A proline set amid aspartates and glutamates is the landmark of this site on bacterial arsenate reductase. It lies in an acidic loop, close to helices that supply the rest of the surface.

Target sequence: MMVYGIKNCSTVKKALTWFDSHKIKYDFCDLKEDPIDEATLNAWFKKLPGHLTWDMLINKSSMTWRNLSEREKKLADKQESAIQLIIEKPTVMKRPLVAIDKKVVSLGFNEAIFKQLFKK

Starting minibinder, 94 residues: SILGMSDAEAEAYFRRHAEALERLERRDGSKLVQRLGRGFRYAYSAWRLRGRVSRETLRQAVERFYRRARKVMAEARRRGNPELYLLAEAMLLN

Co-folded model of the target and the binder:
Amino acid sequence: MMVYGIKNCSTVKKALTWFDSHKIKYDFCDLKEDPIDEATLNAWFKKLPGHLTWDMLINKSSMTWRNLSEREKKLADKQESAIQLIIEKPTVMKRPLVAIDKKVVSLGFNEAIFKQLFKK
Amino acid sequence: SILGMSDAEAEAYFRRHAEALERLERRDGSKLVQRLGRGFRYAYSAWRLRGRVSRETLRQAVERFYRRARKVMAEARRRGNPELYLLAEAMLLN
Repeated sequence: MMVYGIKNCSTVKKALTWFDSHKIKYDFCDLKEDPIDEATLNAWFKKLPGHLTWDMLINKSSMTWRNLSEREKKLADKQESAIQLIIEKPTVMKRPLVAIDKKVVSLGFNEAIFKQLFKK
Repeated sequence: SILGMSDAEAEAYFRRHAEALERLERRDGSKLVQRLGRGFRYAYSAWRLRGRVSRETLRQAVERFYRRARKVMAEARRRGNPELYLLAEAMLLN
């Protein structure tokens, strides 16, 4: 199980604390140090679970998003150019992103959803 | 450096090392191999998008990958992992 995020992000910290307190093993990928490659993004977009859509991977509430030009923001209007945007600006991505077997399982942190997804 | 290669040379570089990396990953699931692989694949992505992402993004992706490959090579030597060492070394050679 891989958790993608930025280690200083409060929502990421909450998710990691929740996993640790429930003794759930994971590997962490810091998006600033290990930005995500194009093939991984394409694979995620093709295999999203039914409650997620590709545009949800763009965090329009992030400081990175707020600092984009209007031209850069338009890259998020289509799936193909959204990948280009994430490669250019990795910190625009929604976090935490949890992946199992190269498939996205969850975005963000919600305790009730985490209990449903990761515990009985 | 990848940045000084023609498009044909860079494509051959990335395809060759992608194949070698995949072979190693089938035998070695260590975090050190995974770190090398993530750095390589991001640099390859930036290169494939070289006309669409900024030159600074491409340069930074390649430079980050090289720094990581050097660190992985040194750690592979320390741990006695010659296959990983030789792959990282080959990636650093033009």

The binder meets the site with helix 2, helix 3 and the loop between them. Each variant mutates the incumbent, the best binder so far. All structures and binding labels here are computed, with no experiment behind them.

## Variant 1

S45R with V62L is predicted to be strongly affinity-lowering. The binder's Ser45, in helix 2, fits against target Asp37 and Glu38 and hydrogen-bonds to the Glu38 backbone, while its Val62 has no lasting contact. The variant cannot be placed reliably. Arginine may be too bulky here, but the mutations are not separated.

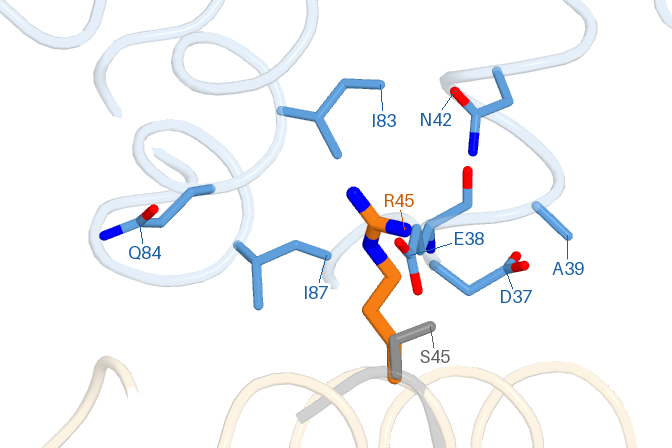
S45R overlaid on the incumbent's pose near target Asp37 and Glu38, with the old side chain gray, the new orange and target residues blue. Each close-up shows one of several predicted models, with close polar atoms joined by dashes; the text counts only contacts that most of the models share.

## Variant 2

The predicted affinity class for K31R with K71E is improved. Binder Lys31 forms a salt bridge to target Asp27 that Arg31 gives up, and position 71, in helix 3, holds no contact before or after. The contacts do not explain the gain. This variant becomes the incumbent.

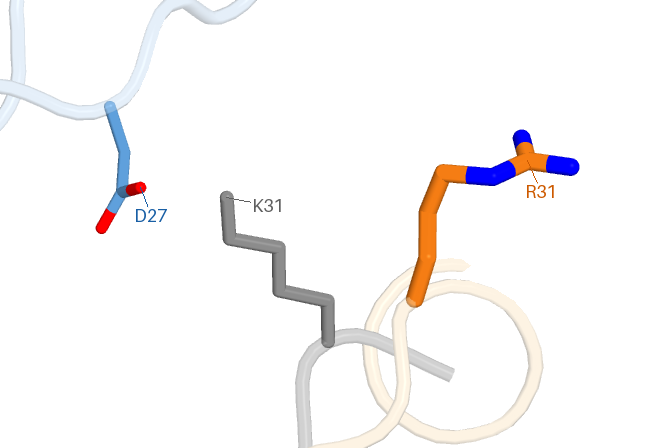
K31R beside target Asp27.

## Variant 3

With R48W, the modelled complex is likely much looser than the incumbent's. On helix 2, Arg48 pairs with target Glu38, which tryptophan only grazes. A neutral ring probably cannot replace that charge attraction.

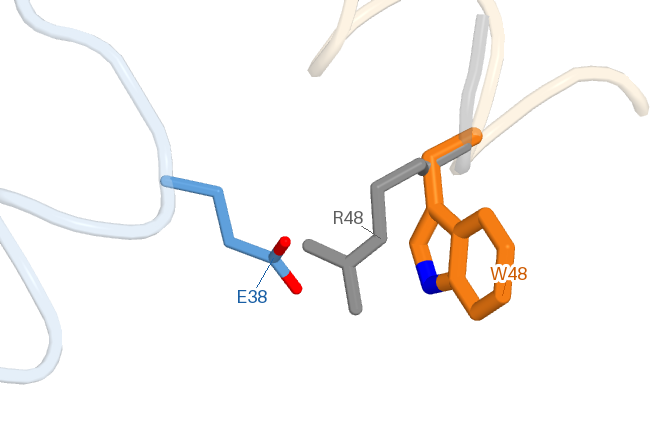
R48W beside target Glu38.

## Variant 4

Together, R48E, R52E and R64A are predicted to be strongly affinity-lowering. These arginines engage target Glu38, Gln84 and Pro35, respectively, and without them no dependable binding mode emerges. The shift toward negative charge plausibly repels this acidic site.

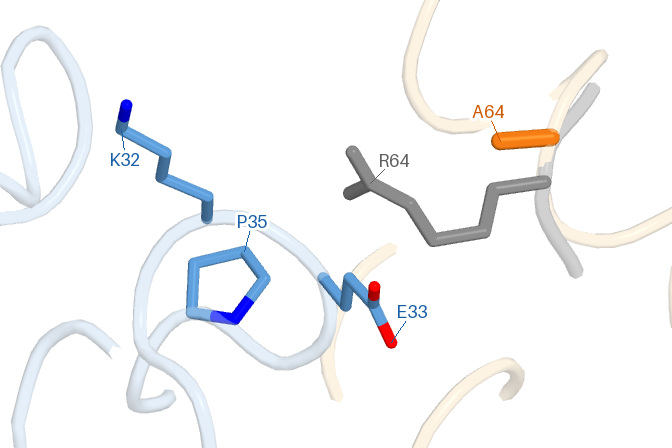
R64A overlaid on the incumbent's pose near target Lys32, Glu33 and Pro35.

## Variant 5

For R38Q, the predicted affinity class is unaltered. Binder Arg38 trades its salt bridge to target Asp34 for glutamine's packing and hydrogen bond to that residue's backbone. Along helix 2, Arg35 now touches Asp34 and Arg41 pairs with target Asp37, perhaps compensating. The incumbent stays.

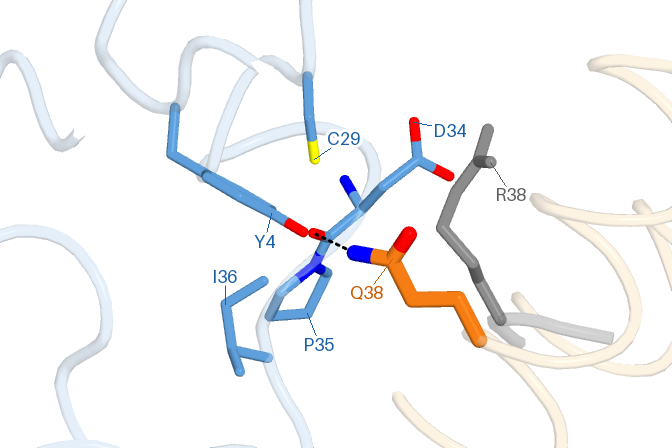
R38Q near target Asp34, Pro35 and Ile36.

## Variant 6

The complex bearing L49V and R52A is expected to be much looser. Binder Val49 keeps leucine's contact with target Ile87 and adds Gln84. In the binder's loop, Ala52 still touches Gln84, but its backbone no longer hydrogen-bonds there. The shorter side chains may seat this region differently.

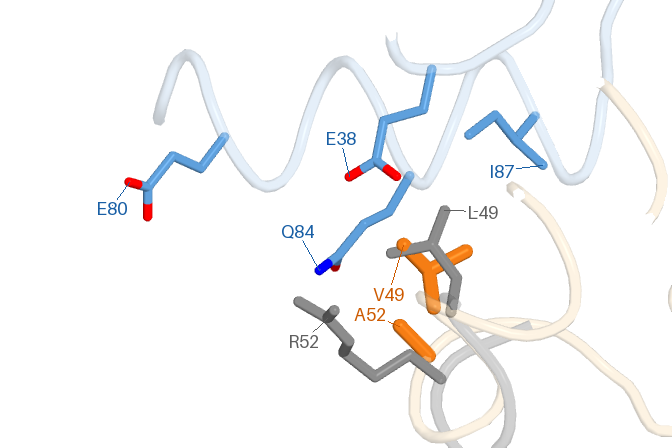
L49V and R52A near target Gln84 and Ile87.

## Variant 7

R68K with A69P is computed to be strongly affinity-lowering. Binder Lys68 retains arginine's salt bridge to target Asp34 but loses its hydrogen bond to the Glu33 backbone. Proline, lacking an amide hydrogen, may also distort helix 3. Binder Arg31 gains a salt bridge to target Asp27, evidently not enough to compensate.

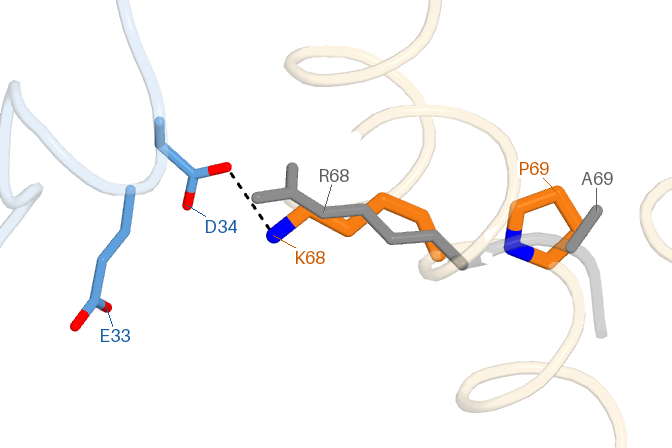
R68K and A69P near target Glu33 and Asp34.

## Variant 8

Predicted affinity for R68P is severely compromised. Proline gives up the bonds to target Glu33 and Asp34, and probably strains the binder's helix 3 as well.

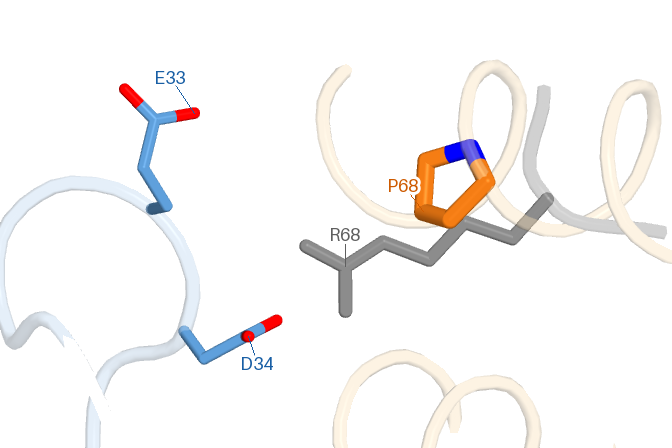
R68P near target Glu33 and Asp34.

## Variant 9

With R27K, R38Q and G39A, the modelled complex is likely tighter. Binder Gln38, Arg35 and Arg41 engage target Asp34 and Asp37 as in variant 5, while binder positions 27 and 39 stay off the interface. Since R38Q alone is neutral, the gain seems to need at least one companion mutation; alanine might steady helix 2 better than flexible glycine. All three carry into the new incumbent.

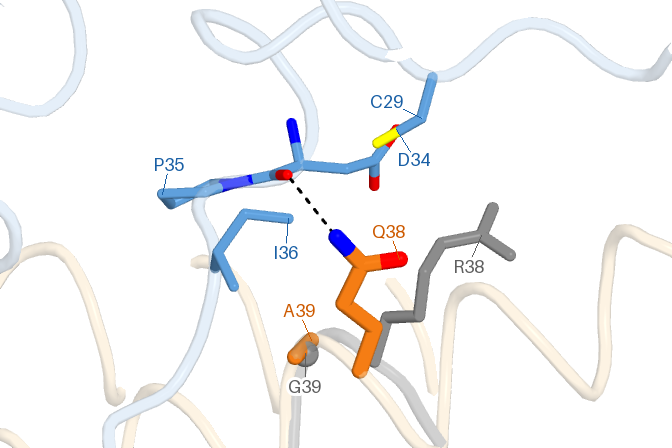
R38Q and G39A near target Asp34, Pro35 and Ile36.

## Variant 10

R64W is predicted to be strongly affinity-lowering. From helix 3, Arg64 rests on target Pro35 and hydrogen-bonds to the Glu33 backbone, whereas tryptophan merely brushes Lys32. Binder Tyr42 and Ser45 also lose contact with target Asp37, suggesting that the disturbance spreads.

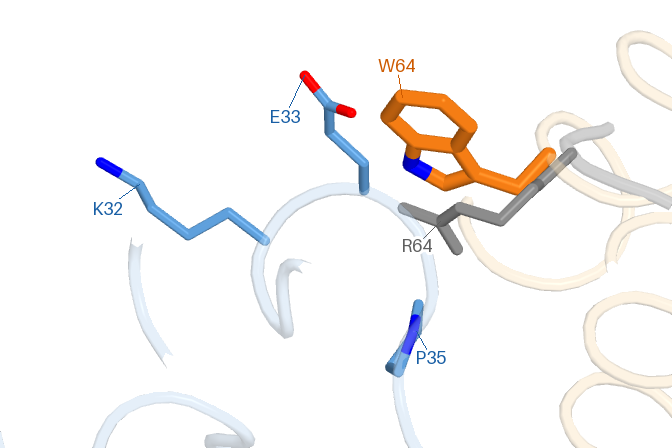
R64W near target Lys32, Glu33 and Pro35.

## Variant 11

The predicted affinity class for R68K alone is compromised. Lysine again keeps the salt bridge to target Asp34 but misses the Glu33 backbone, and binder Ser45 slips off target Asp37. Charge alone appears insufficient: arginine's broad guanidinium group can serve neighbouring acceptors at once.

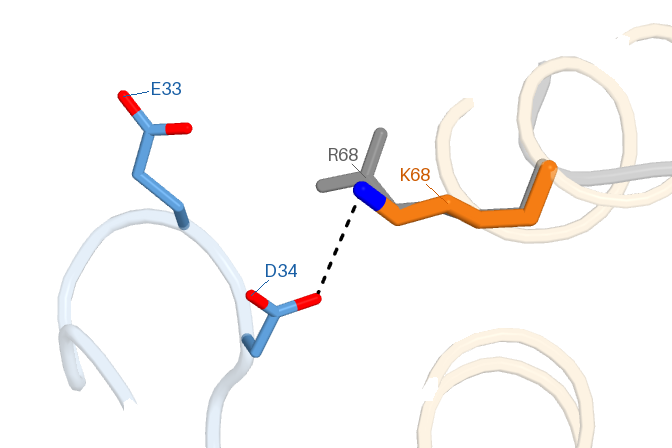
R68K near target Glu33 and Asp34.

## Variant 12

The complex bearing R35N, Q38K and S45K is expected to be far looser. In the incumbent, Arg35 and Gln38 hold target Asp34, and Ser45 sits against target Glu38. The variant finds no convincing placement. As in variant 1, a long side chain replacing serine is a suspect, though it is never tested alone.

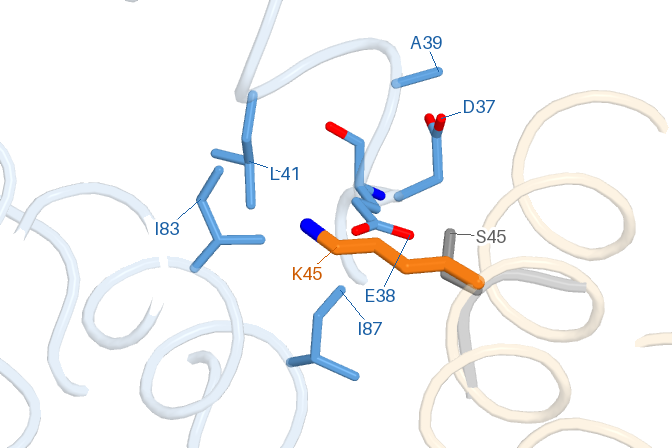
S45K overlaid on the incumbent's pose near target Asp37, Glu38 and Ile87.

## Variant 13

R68Q is computed to be affinity-lowering. Shorter and uncharged, glutamine holds neither Glu33 nor Asp34 on the target, and binder Arg41 loses its salt bridge to target Asp37. This supports a need for arginine's reach and hydrogen bonding.

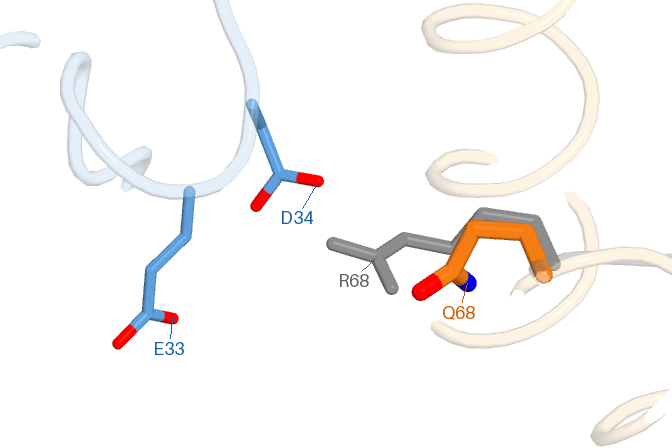
R68Q near target Glu33 and Asp34.

## Variant 14

For R48K, R52E and S54A together, predicted affinity is severely compromised. Binder Lys48 still pairs with target Glu38, but the binder's backbone at position 52 releases target Gln84. Without serine's hydroxyl, binder Ala54 bonds to target Glu88 only through its backbone. Binder Thr57 and Ser45 also lose packing against target Glu88 and Asp37, respectively. A weakened grip by the binder's loop is a plausible cause.

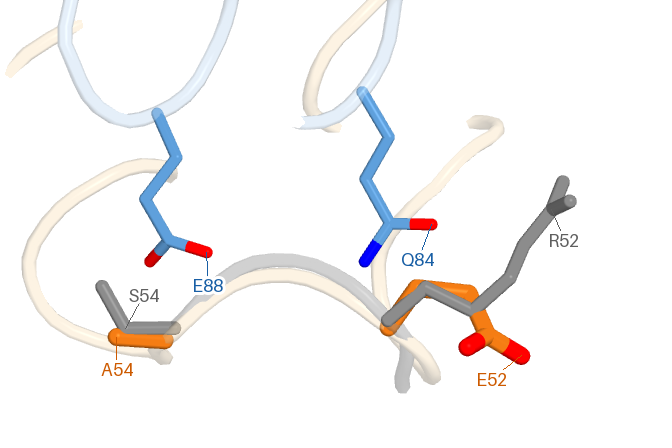
R52E and S54A near target Gln84 and Glu88.

## Variant 15

With Q38R, Y42R and R68K, the modelled complex is likely much looser. Binder Tyr42, in helix 2, spans target Pro35, Asp37 and Ile87 and hydrogen-bonds to the Ile87 backbone. The variant's placement is too uncertain to read contacts. Earlier incumbents tolerate Arg38, and R68K alone costs less, so losing the ring probably adds to the damage.

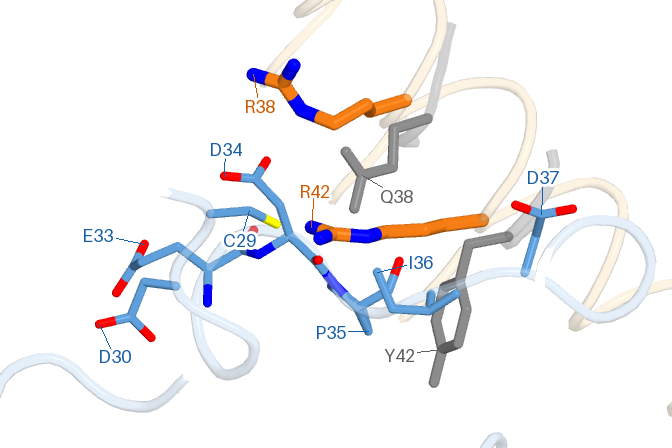
Y42R and Q38R overlaid on the incumbent's pose near target Asp34, Pro35 and Asp37.

## Variant 16

V53Y is predicted to be strongly affinity-lowering. In the binder's loop, Val53 touches target Glu88; tyrosine also reaches Gln84 and Ile87, and binder Gln38 gains a hydrogen bond to the target's Pro35 backbone. Yet binder Leu49 leaves Ile87, and binder Arg52 loses its backbone bond to Gln84. The large ring seems to displace its neighbours.

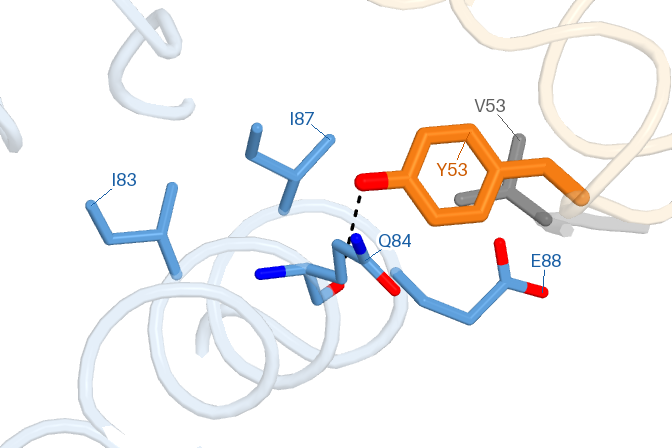
V53Y near target Gln84, Ile87 and Glu88.

## Variant 17

The predicted affinity class for R35L with Q38N is compromised. Leucine only skims target Asp34, where arginine forms a salt bridge, and the shorter asparagine loses glutamine's hold on that residue. The links from binder Arg41 to target Asp37 by salt bridge, and from binder Arg68 to the target's Glu33 backbone, also break, suggesting an interdependent polar network.

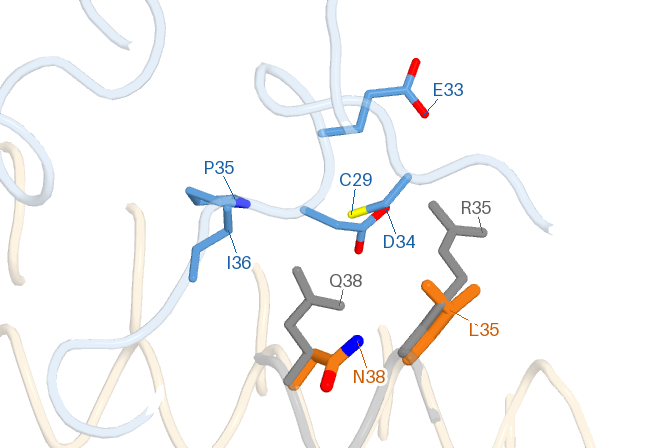
Q38N and R35L near target Glu33, Asp34 and Pro35.

## Variant 18

The complex bearing R35V and Y42L is expected to be far looser, and no trustworthy arrangement emerges. Valine cannot form arginine's salt bridge to target Asp34, and leucine lacks tyrosine's flat ring and hydroxyl for target Pro35 and Ile87. Either loss could matter.

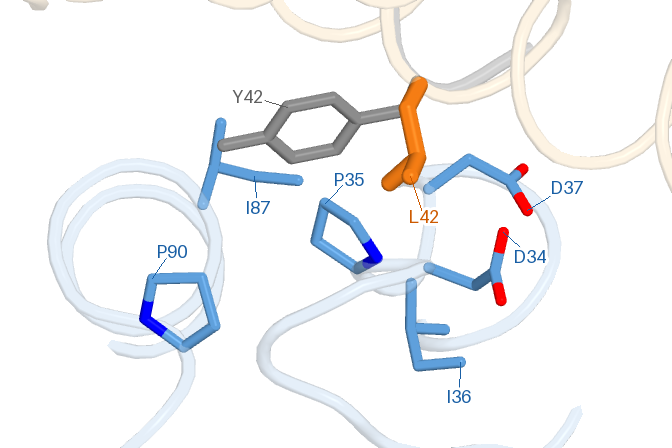
Y42L overlaid on the incumbent's pose near target Pro35, Asp37 and Ile87.

## Variant 19

E83D is predicted to be affinity-enhancing. The mutation shortens an acidic side chain in binder helix 4, and neither version maintains contact with the target, so the interface offers no explanation. The mutation is kept.

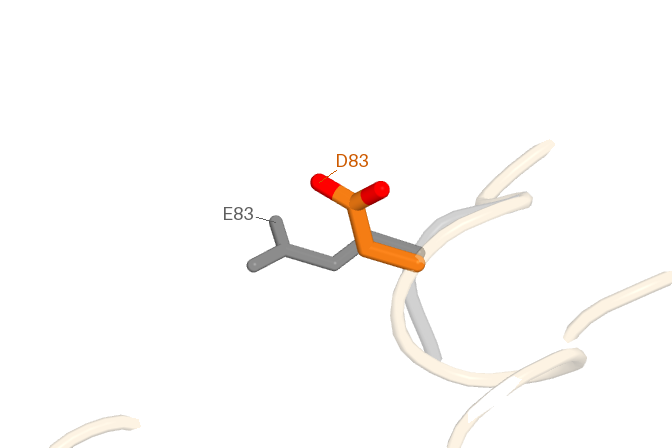
E83D, with no target residue near enough to draw.

## What the target wants

Variant 19 is the best design overall, carrying R27K, K31R, R38Q, G39A, K71E and E83D. It is predicted to bind far better than the start, through a confidently modelled interface.

Final sequence: SILGMSDAEAEAYFRRHAEALERLERKDGSRLVQRLGQAFRYAYSAWRLRGRVSRETLRQAVERFYRRAREVMAEARRRGNPDLYLLAEAMLLN

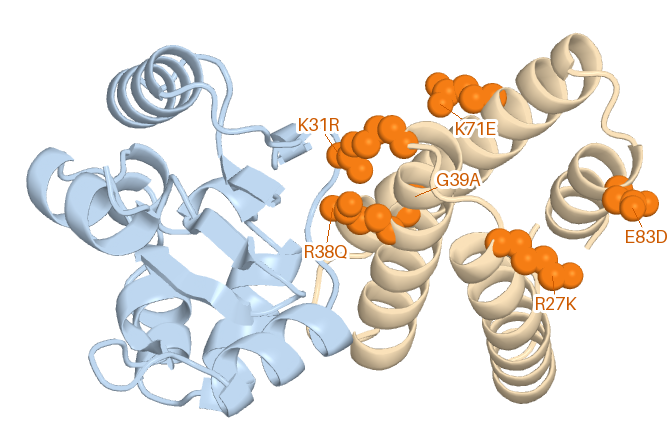
The final complex, with the target pale blue, the binder pale orange and side chains that differ from the start as orange spheres.

The predictions favor positive charges and hydrogen-bond donors along the target's acidic stretch. Binder Arg35 and Arg68 pair with target Asp34, Arg41 with Asp37, and Arg48 with Glu38. Binder Arg64 and Arg68 also reach the target's Glu33 backbone, which lysine at 68 fails to do. Binder position 38 accepts glutamine or arginine.

At the centre, the models favor binder Tyr42 across target Pro35 and Ile87, with a small Ser45 and a hydrophobic Leu49 alongside, though this evidence comes from combined mutations. The binder's Arg52 holds target Gln84, while its compact Val53 and hydroxyl-bearing Ser54 and Thr57 meet target Glu88.

The predictions discourage bulky aromatics at binder positions 48, 53 and 64 and proline in helix 3. More tentatively, they discourage long side chains at 45 and acidic ones at 48 and 52. Every predicted gain leaves the central residues intact and includes a mutation outside the direct contacts, so such positions deserve exploration too.